User: How can a small protein grip a surface where greasy side chains lie among charged groups and backbone atoms that need polar partners once water is displaced? The site is formed mostly by strands and helices of a bacterial AtuA-like ferredoxin-fold domain-containing protein.

Target: MAKLQLKDLVYARSGDKGDISNIAVIAKEPRYYPLLQKHLTAERVKAFFGEMSKGTVDRYEVKTLHAMNFVLRNSLGGGATRSLRIDFTGKTMCQAILRIVLEVDESDLHLIH

Starting minibinder, 83 residues: SKFDEYYLLVIDDGGNFVPVKFPGTKNLEIQIIMVKIAIEKAEKALKNADEDGRPFLKVLKKRLKILLKEIEEELERRKKENQ

Structure prediction before any mutation:
């Protein structure tokens, strides 16, 4: 298994609306996309954000663009806790996700060269 | 066909993805309209800010333009089949 930093494979942007946050990633090169399909799962993203993501994480693929949109619901709970949701709007979440480390099969390393 | 299962990605005026998925359409003319709107929003986002590292938007715009060309070619192919 080889370790790859997500920041080397994608560009990211994030945003929010109400209690829903989204993190979009776009593969720097189309050939990286199969690695993302295999390793960058909703479960992996949910685990990475831990307590900051109280609700579900859904992954929506945009295969024609080699991109994915991760939708994170209830980042700190529901409506009454909005005052605690001060710094996980669009900028912090996309910077954070780029720190994910993927473990890939060495047989797949040709996709990044 | 890849055009029958397309899901459109909606982008707001700031170049941010809308946080929920919208269903796509099999109607290629509507797909063209929506992709053109996405390109315009990506261009506006790039124009409005000298943002450090706007590479996401540059890649997004490039791939949207490629996608637009592919959809337009498929529409023309279907029109020729119906003649």

Reply: It has to cover the nonpolar surface without stranding the polar groups. All structures and binding effects here are computed, not measured. Each mutant carries binder substitutions and is compared with the template, the best design so far.

User: What does Arg63→Asn do?

Reply: Arg63, in the binder's second helix, lies against target Ile26, Pro30 and Leu65 and hydrogen-bonds to the backbone of Ala27, Lys28 and Leu65. Predicted binding is essentially unchanged, so the template stays. The shorter asparagine keeps only the interactions with target Leu65; the contacts don't explain why this costs so little.

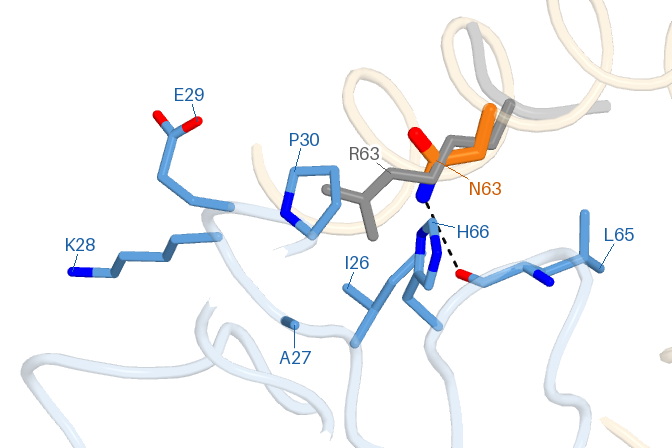
Arg63→Asn near target Ile26 and Leu65, with the old side chain gray, the new one orange and target residues blue. Each close-up shows one of several predicted models, with close polar atoms joined by dashes; the text goes by what most predictions agree on, which may be fewer bonds.

User: And Phe56→Val + Leu57→Trp?

Reply: In the same helix, Phe56 covers target Tyr11, Ala12, Arg13, Ala24, Val25 and Ile26, while Leu57 meets target Arg13. Predicted binding is greatly reduced, and the binder has no reliable placement. Losing the ring, adding a bulky neighbor, or both could be responsible.

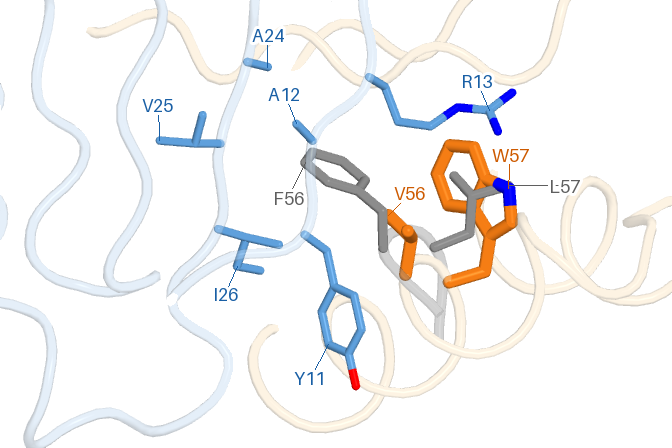
Phe56→Val + Leu57→Trp beside target Tyr11, Arg13 and Ile26.

User: What about Val18→Gln + Leu67→Gln?

Reply: Val18, in the second strand, makes a backbone hydrogen bond to target Asn69, and the helical Leu67 touches target Thr64. The predicted effect is neutral. Gln18 only grazes target Asn69, but Gln67 still meets Thr64, a partly polar target residue that seems to accept either neighbor.

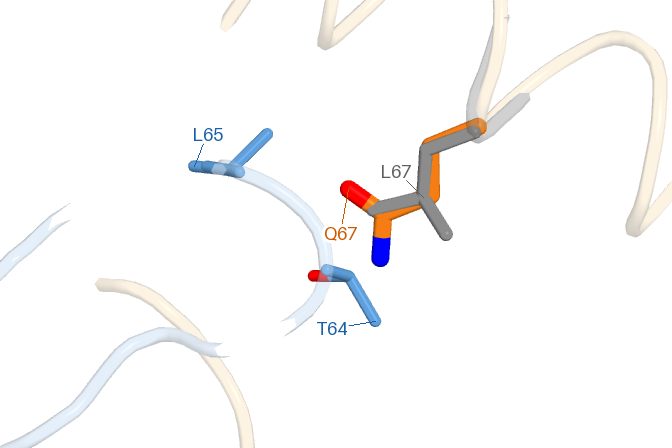
Leu67→Gln beside target Thr64 and Leu65.

User: How does Gly53→Phe fare?

Reply: Gly53, in the second helix, has no lasting target contact. Predicted binding is improved, and this mutant becomes the template. The ring rests against target Arg13, which loses binder Leu57 but gains a salt bridge with binder Asp50; binder Leu9 also reaches target Ala24. An aromatic face suits arginine's flat, charged group, which may explain the gain.

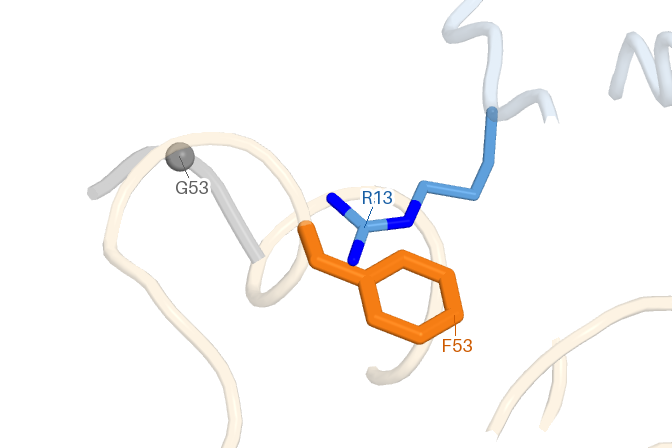
Gly53→Phe by target Arg13, with the old binder laid onto the new pose.

User: Asn16→Tyr + Val59→Phe?

Reply: Asn16, in the second strand, touches target Gly15, and the helical Val59 sits against target Tyr11 and Ile26. This mutant is predicted to bind far more weakly, with no dependable arrangement of the complex. Either larger side chain might crowd the interface.

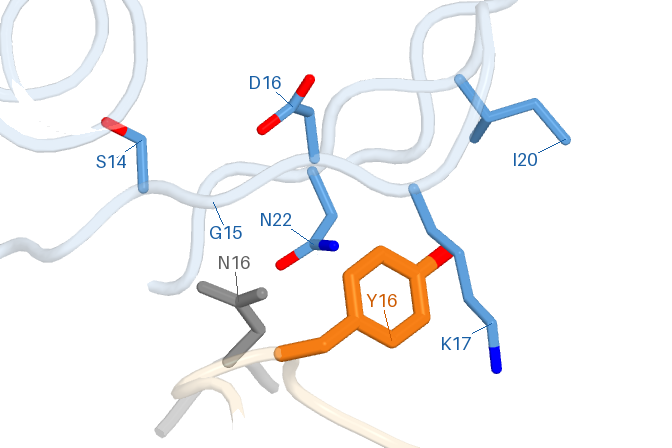
Asn16→Tyr near target Gly15, Asp16 and Asn22.

User: What happens with Phe17→Leu + Leu64→Tyr?

Reply: Phe17, in the second strand, contacts target Arg13 and Ala24; Leu64, in the second helix, contacts target Leu65. Predicted binding is stronger, and both substitutions enter the template. Those contacts persist, and Leu17 adds a backbone hydrogen bond to target Asn69. Binder Leu8 and Pro19 gain target Leu65 and Asn69, respectively. The strands may settle more closely, though neither substitution can be credited alone.

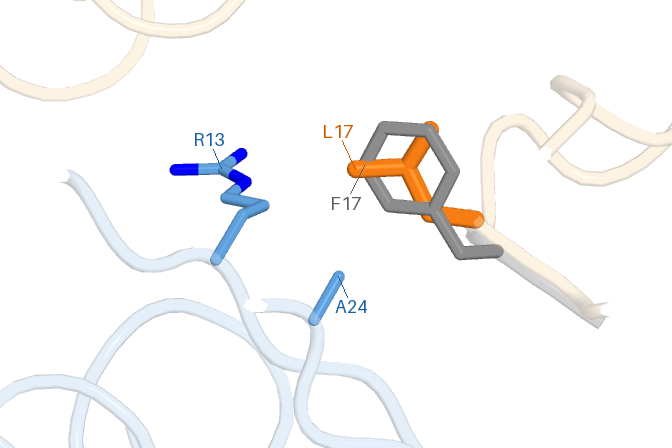
Phe17→Leu beside target Arg13 and Ala24.

User: And Tyr7→Ile + Asp50→Leu?

Reply: Tyr7, in the first strand, leans on target Tyr60. The loop residue Asp50 forms a salt bridge with target Arg13 and touches target Lys91. The predicted effect is strongly negative. Both replacements hardly reach the target, and binder Leu17 loses its backbone hydrogen bond. Removing the charge pair, the aromatic contact, or both is the likely cause.

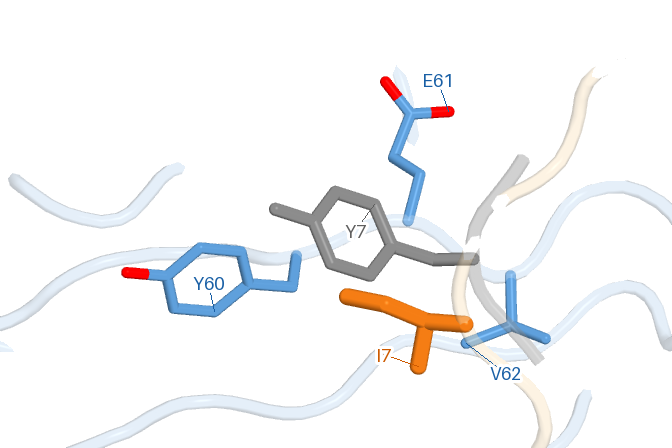
Tyr7→Ile near target Tyr60 and Val62.

User: What does Phe56→Val do alone?

Reply: Phe56 still spans the target strands bearing Tyr11 and Ile26. Predicted binding is reduced. Valine merely brushes that patch, and binder Asp50 loses its salbridge partner, target Arg13. A small branched side chain apparently cannot replace the ring's coverage, despite new contacts from binder Leu9 and Leu67.

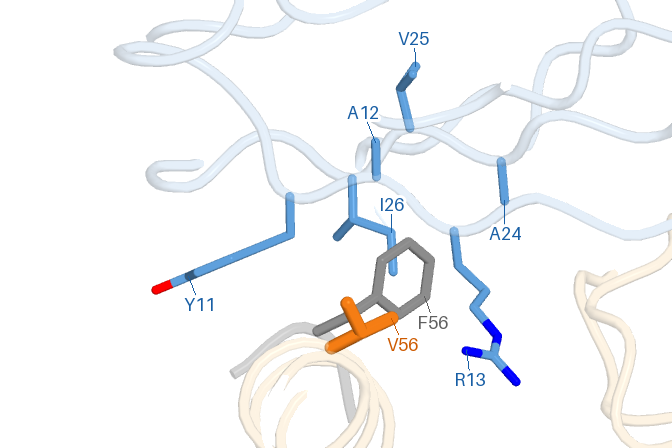
Phe56→Val beside target Tyr11, Ala24 and Ile26.

User: How about Glu40→Lys?

Reply: Glu40, in the first helix, has no persistent contact with the target. The predicted effect is positive, so lysine joins the template. It makes no steady contact either, although binder Leu67 regains target Thor64. The contacts offer no direct explanation.

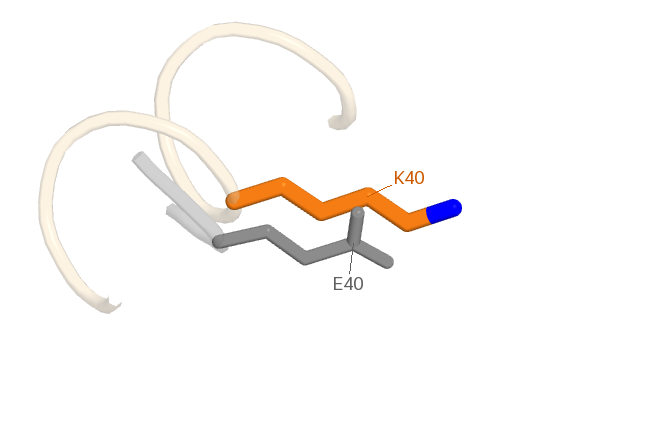
Glu40→Lys, with no target residue close enough to draw.

User: What does Arg63→Asn do in this template?

Reply: Arg63 touches target Ile26 and Leu65 and still bonds to the backbone of Ala27, Lys28 and Leu65. This time predicted binding is much weaker. Asparagine again holds only target Leu65, but now binder Leu9 loses target Ala24 and Asn69, and binder Leu17 also leaves Ala24. The cost of shortening this side chain seems to depend on the rest of the binder.

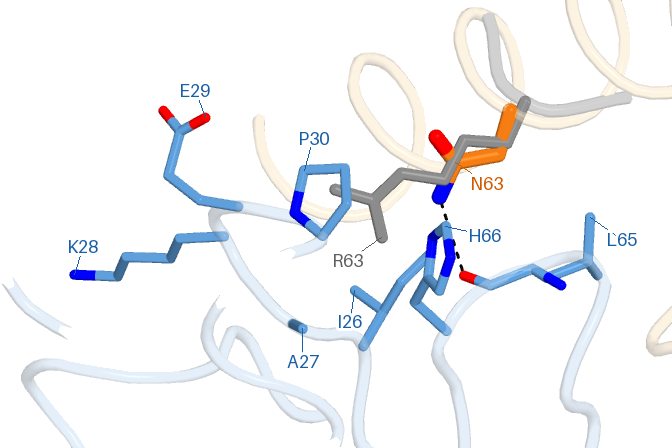
Arg63→Asn near target Ala27, Lys28 and Leu65.

User: Phe22→Met + Ile30→Glu?

Reply: Neither Phe22, in a loop, nor Ile30, in the first helix, steadily engages the target. The mutant is predicted to bind more tightly and becomes the template. The new residues form no lasting contacts either, leaving the gain unexplained.

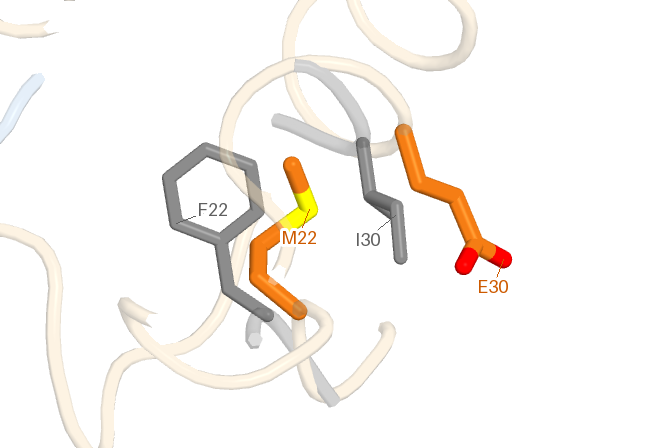
Phe22→Met + Ile30→Glu, with no target residue near enough to show.

User: What about Pro19→Leu?

Reply: Pro19, in the second strand, rests on target Tyr60 and Asn69. Predicted binding is about the same, so proline stays. Leucine keeps both partners, while binder Leu17's backbone bond shifts from target Asn69 to Asn22 and binder Tyr7 and Leu9 lose some packing. The strands seem able to accommodate either nonpolar residue.

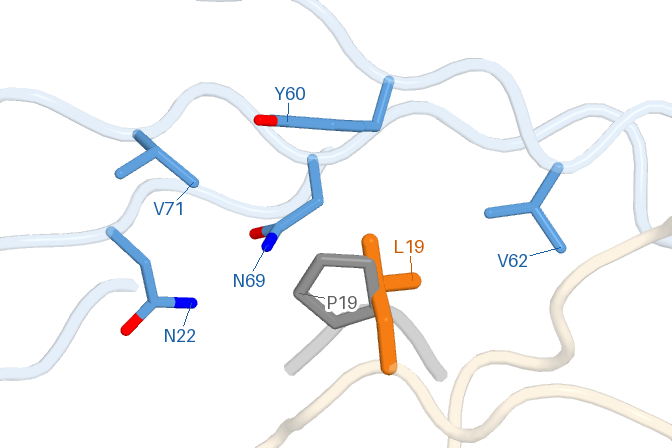
Pro19→Leu near target Tyr60 and Asn69.

User: And Ile11→Leu?

Reply: Ile11, in the first strand, has no stable target partner. Predicted binding is unchanged. Leucine finds none either, consistent with a conservative swap outside the interface.

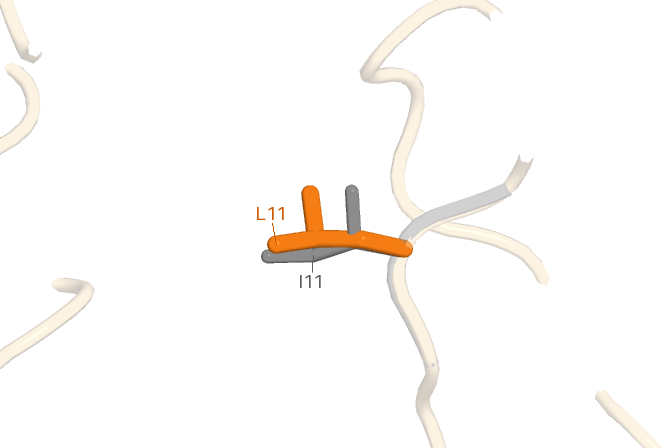
Ile11→Leu, with no target residue within drawing range.

User: How does Asp52→His + Arg63→Glu fare?

Reply: The loop residue Asp52 forms a salt bridge with target Lys91, and Arg63 holds target Ile26, Ala27, Lys28 and Leu65. The predicted effect is roughly neutral, and the template stands. His52 skims target Gln95, while Glu63 lies against target Leu65 and His66 and hydrogen-bonds to the latter. That bond, and a new one from binder Gly15's backbone to target Arg13, may offset the losses.

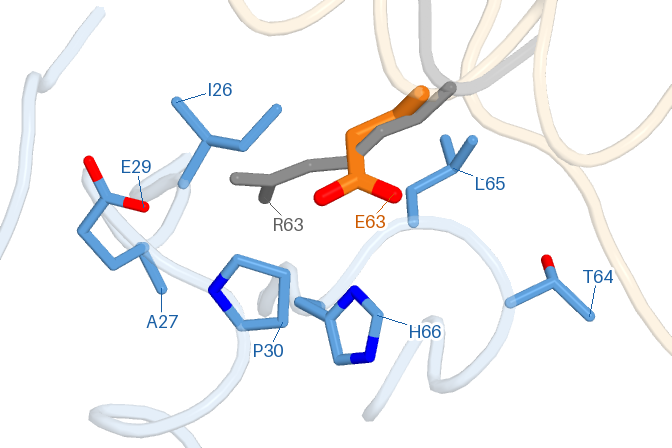
Arg63→Glu near target Leu65 and His66.

User: Leu9→Tyr + Arg63→Ile?

Reply: Leu9, in the first strand, nestles among target Ala24, Val62 and Asn69, and Arg63 has the partners just described. Predicted binding is sharply reduced, and no trustworthy complex emerges. Tyrosine may be too large, and isoleucine's side chain cannot hydrogen-bond, but their effects are not separable.

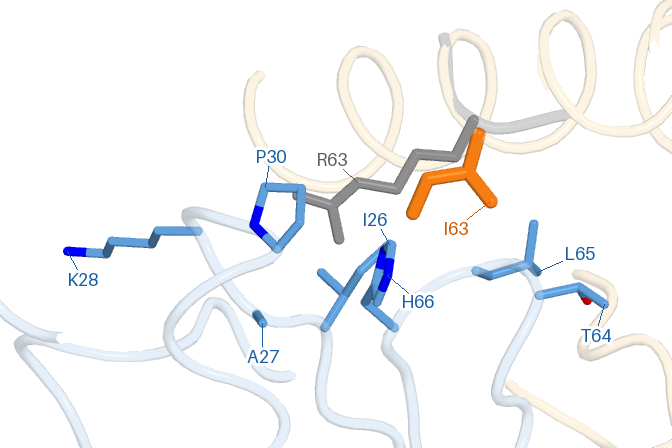
Arg63→Ile near target Ile26 and Leu65, with the mutant laid onto the earlier design's pose.

User: What does Pro55→Val do?

Reply: Pro55, in the second helix, touches target Tyr11. Predicted binding holds level, and proline is retained. Valine meets the same ring, suggesting that either compact nonpolar side chain serves.

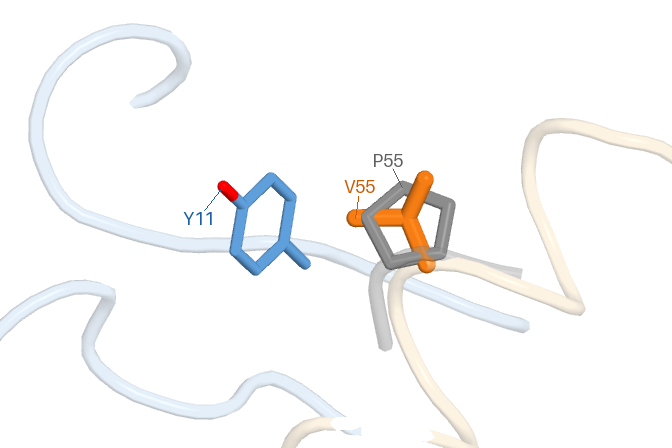
Pro55→Val beside target Tyr11.

User: And Lys2→Asn + Tyr7→Trp?

Reply: Lys2, in the opening loop, scarcely reaches target Thor64, while Tyr7 lies against target Tyr60. Predicted binding is effectively unchanged, so neither substitution is kept. Asn2 has no steady partner, and Trp7 preserves the aromatic contact, apparently gaining nothing from its size.

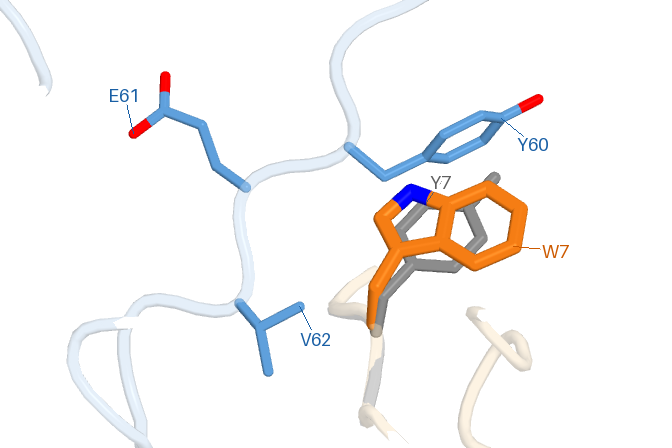
Tyr7→Trp near target Tyr60 and Val62.

User: Which design is best overall?

Reply: The template carrying Phe17→Leu + Phe22→Met + Ile30→Glu + Glu40→Lys + Gly53→Phe + Leu64→Tyr. It is predicted to bind far more tightly than the start, with a confidently modelled interface.

Final sequence: SKFDEYYLLVIDDGGNLVPVKMPGTKNLEEQIIMVKIAIKKAEKALKNADEDFRPFLKVLKKRYKILLKEIEEELERRKKENQ

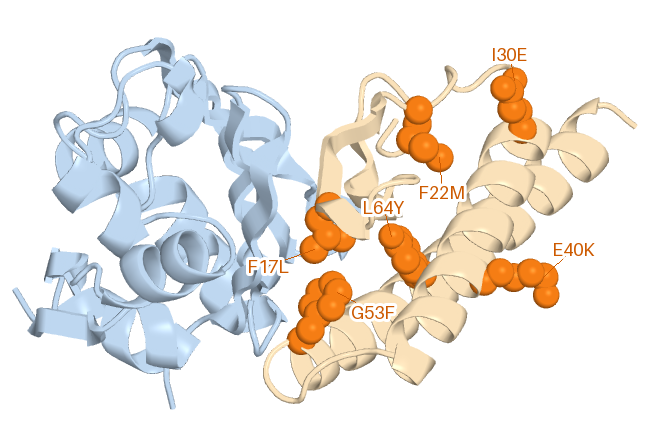
The final complex, with the target pale blue, the binder pale orange and side chains that differ from the start as orange spheres.

User: What does this target want from a binder?

Reply: The predictions favor a helix with aromatic rings at binder positions 56, over the target's Tyr11 and Ile26 patch, and 53, against target Arg13, supported by nonpolar Val59 and Leu60. In the favored binder's strands, Leu9 and Leu17 cover target Ala24, and an aromatic residue at position 7 meets target Tyr60. Acidic binder Asp50 complements target Arg13 and Lys91. Binder position 63 appears best served by a long, hydrogen-bonding side chain: arginine, or glutamate in the pairing tried.

The predictions disfavor shrinking binder Phe56 to valine or, in the later template, Arg63 to asparagine. Less certainly, since the evidence comes from paired substitutions, they also argue against bulky rings at binder positions 9, 16, 57 and 59, and against removing the ring at 7 together with the charge at 50.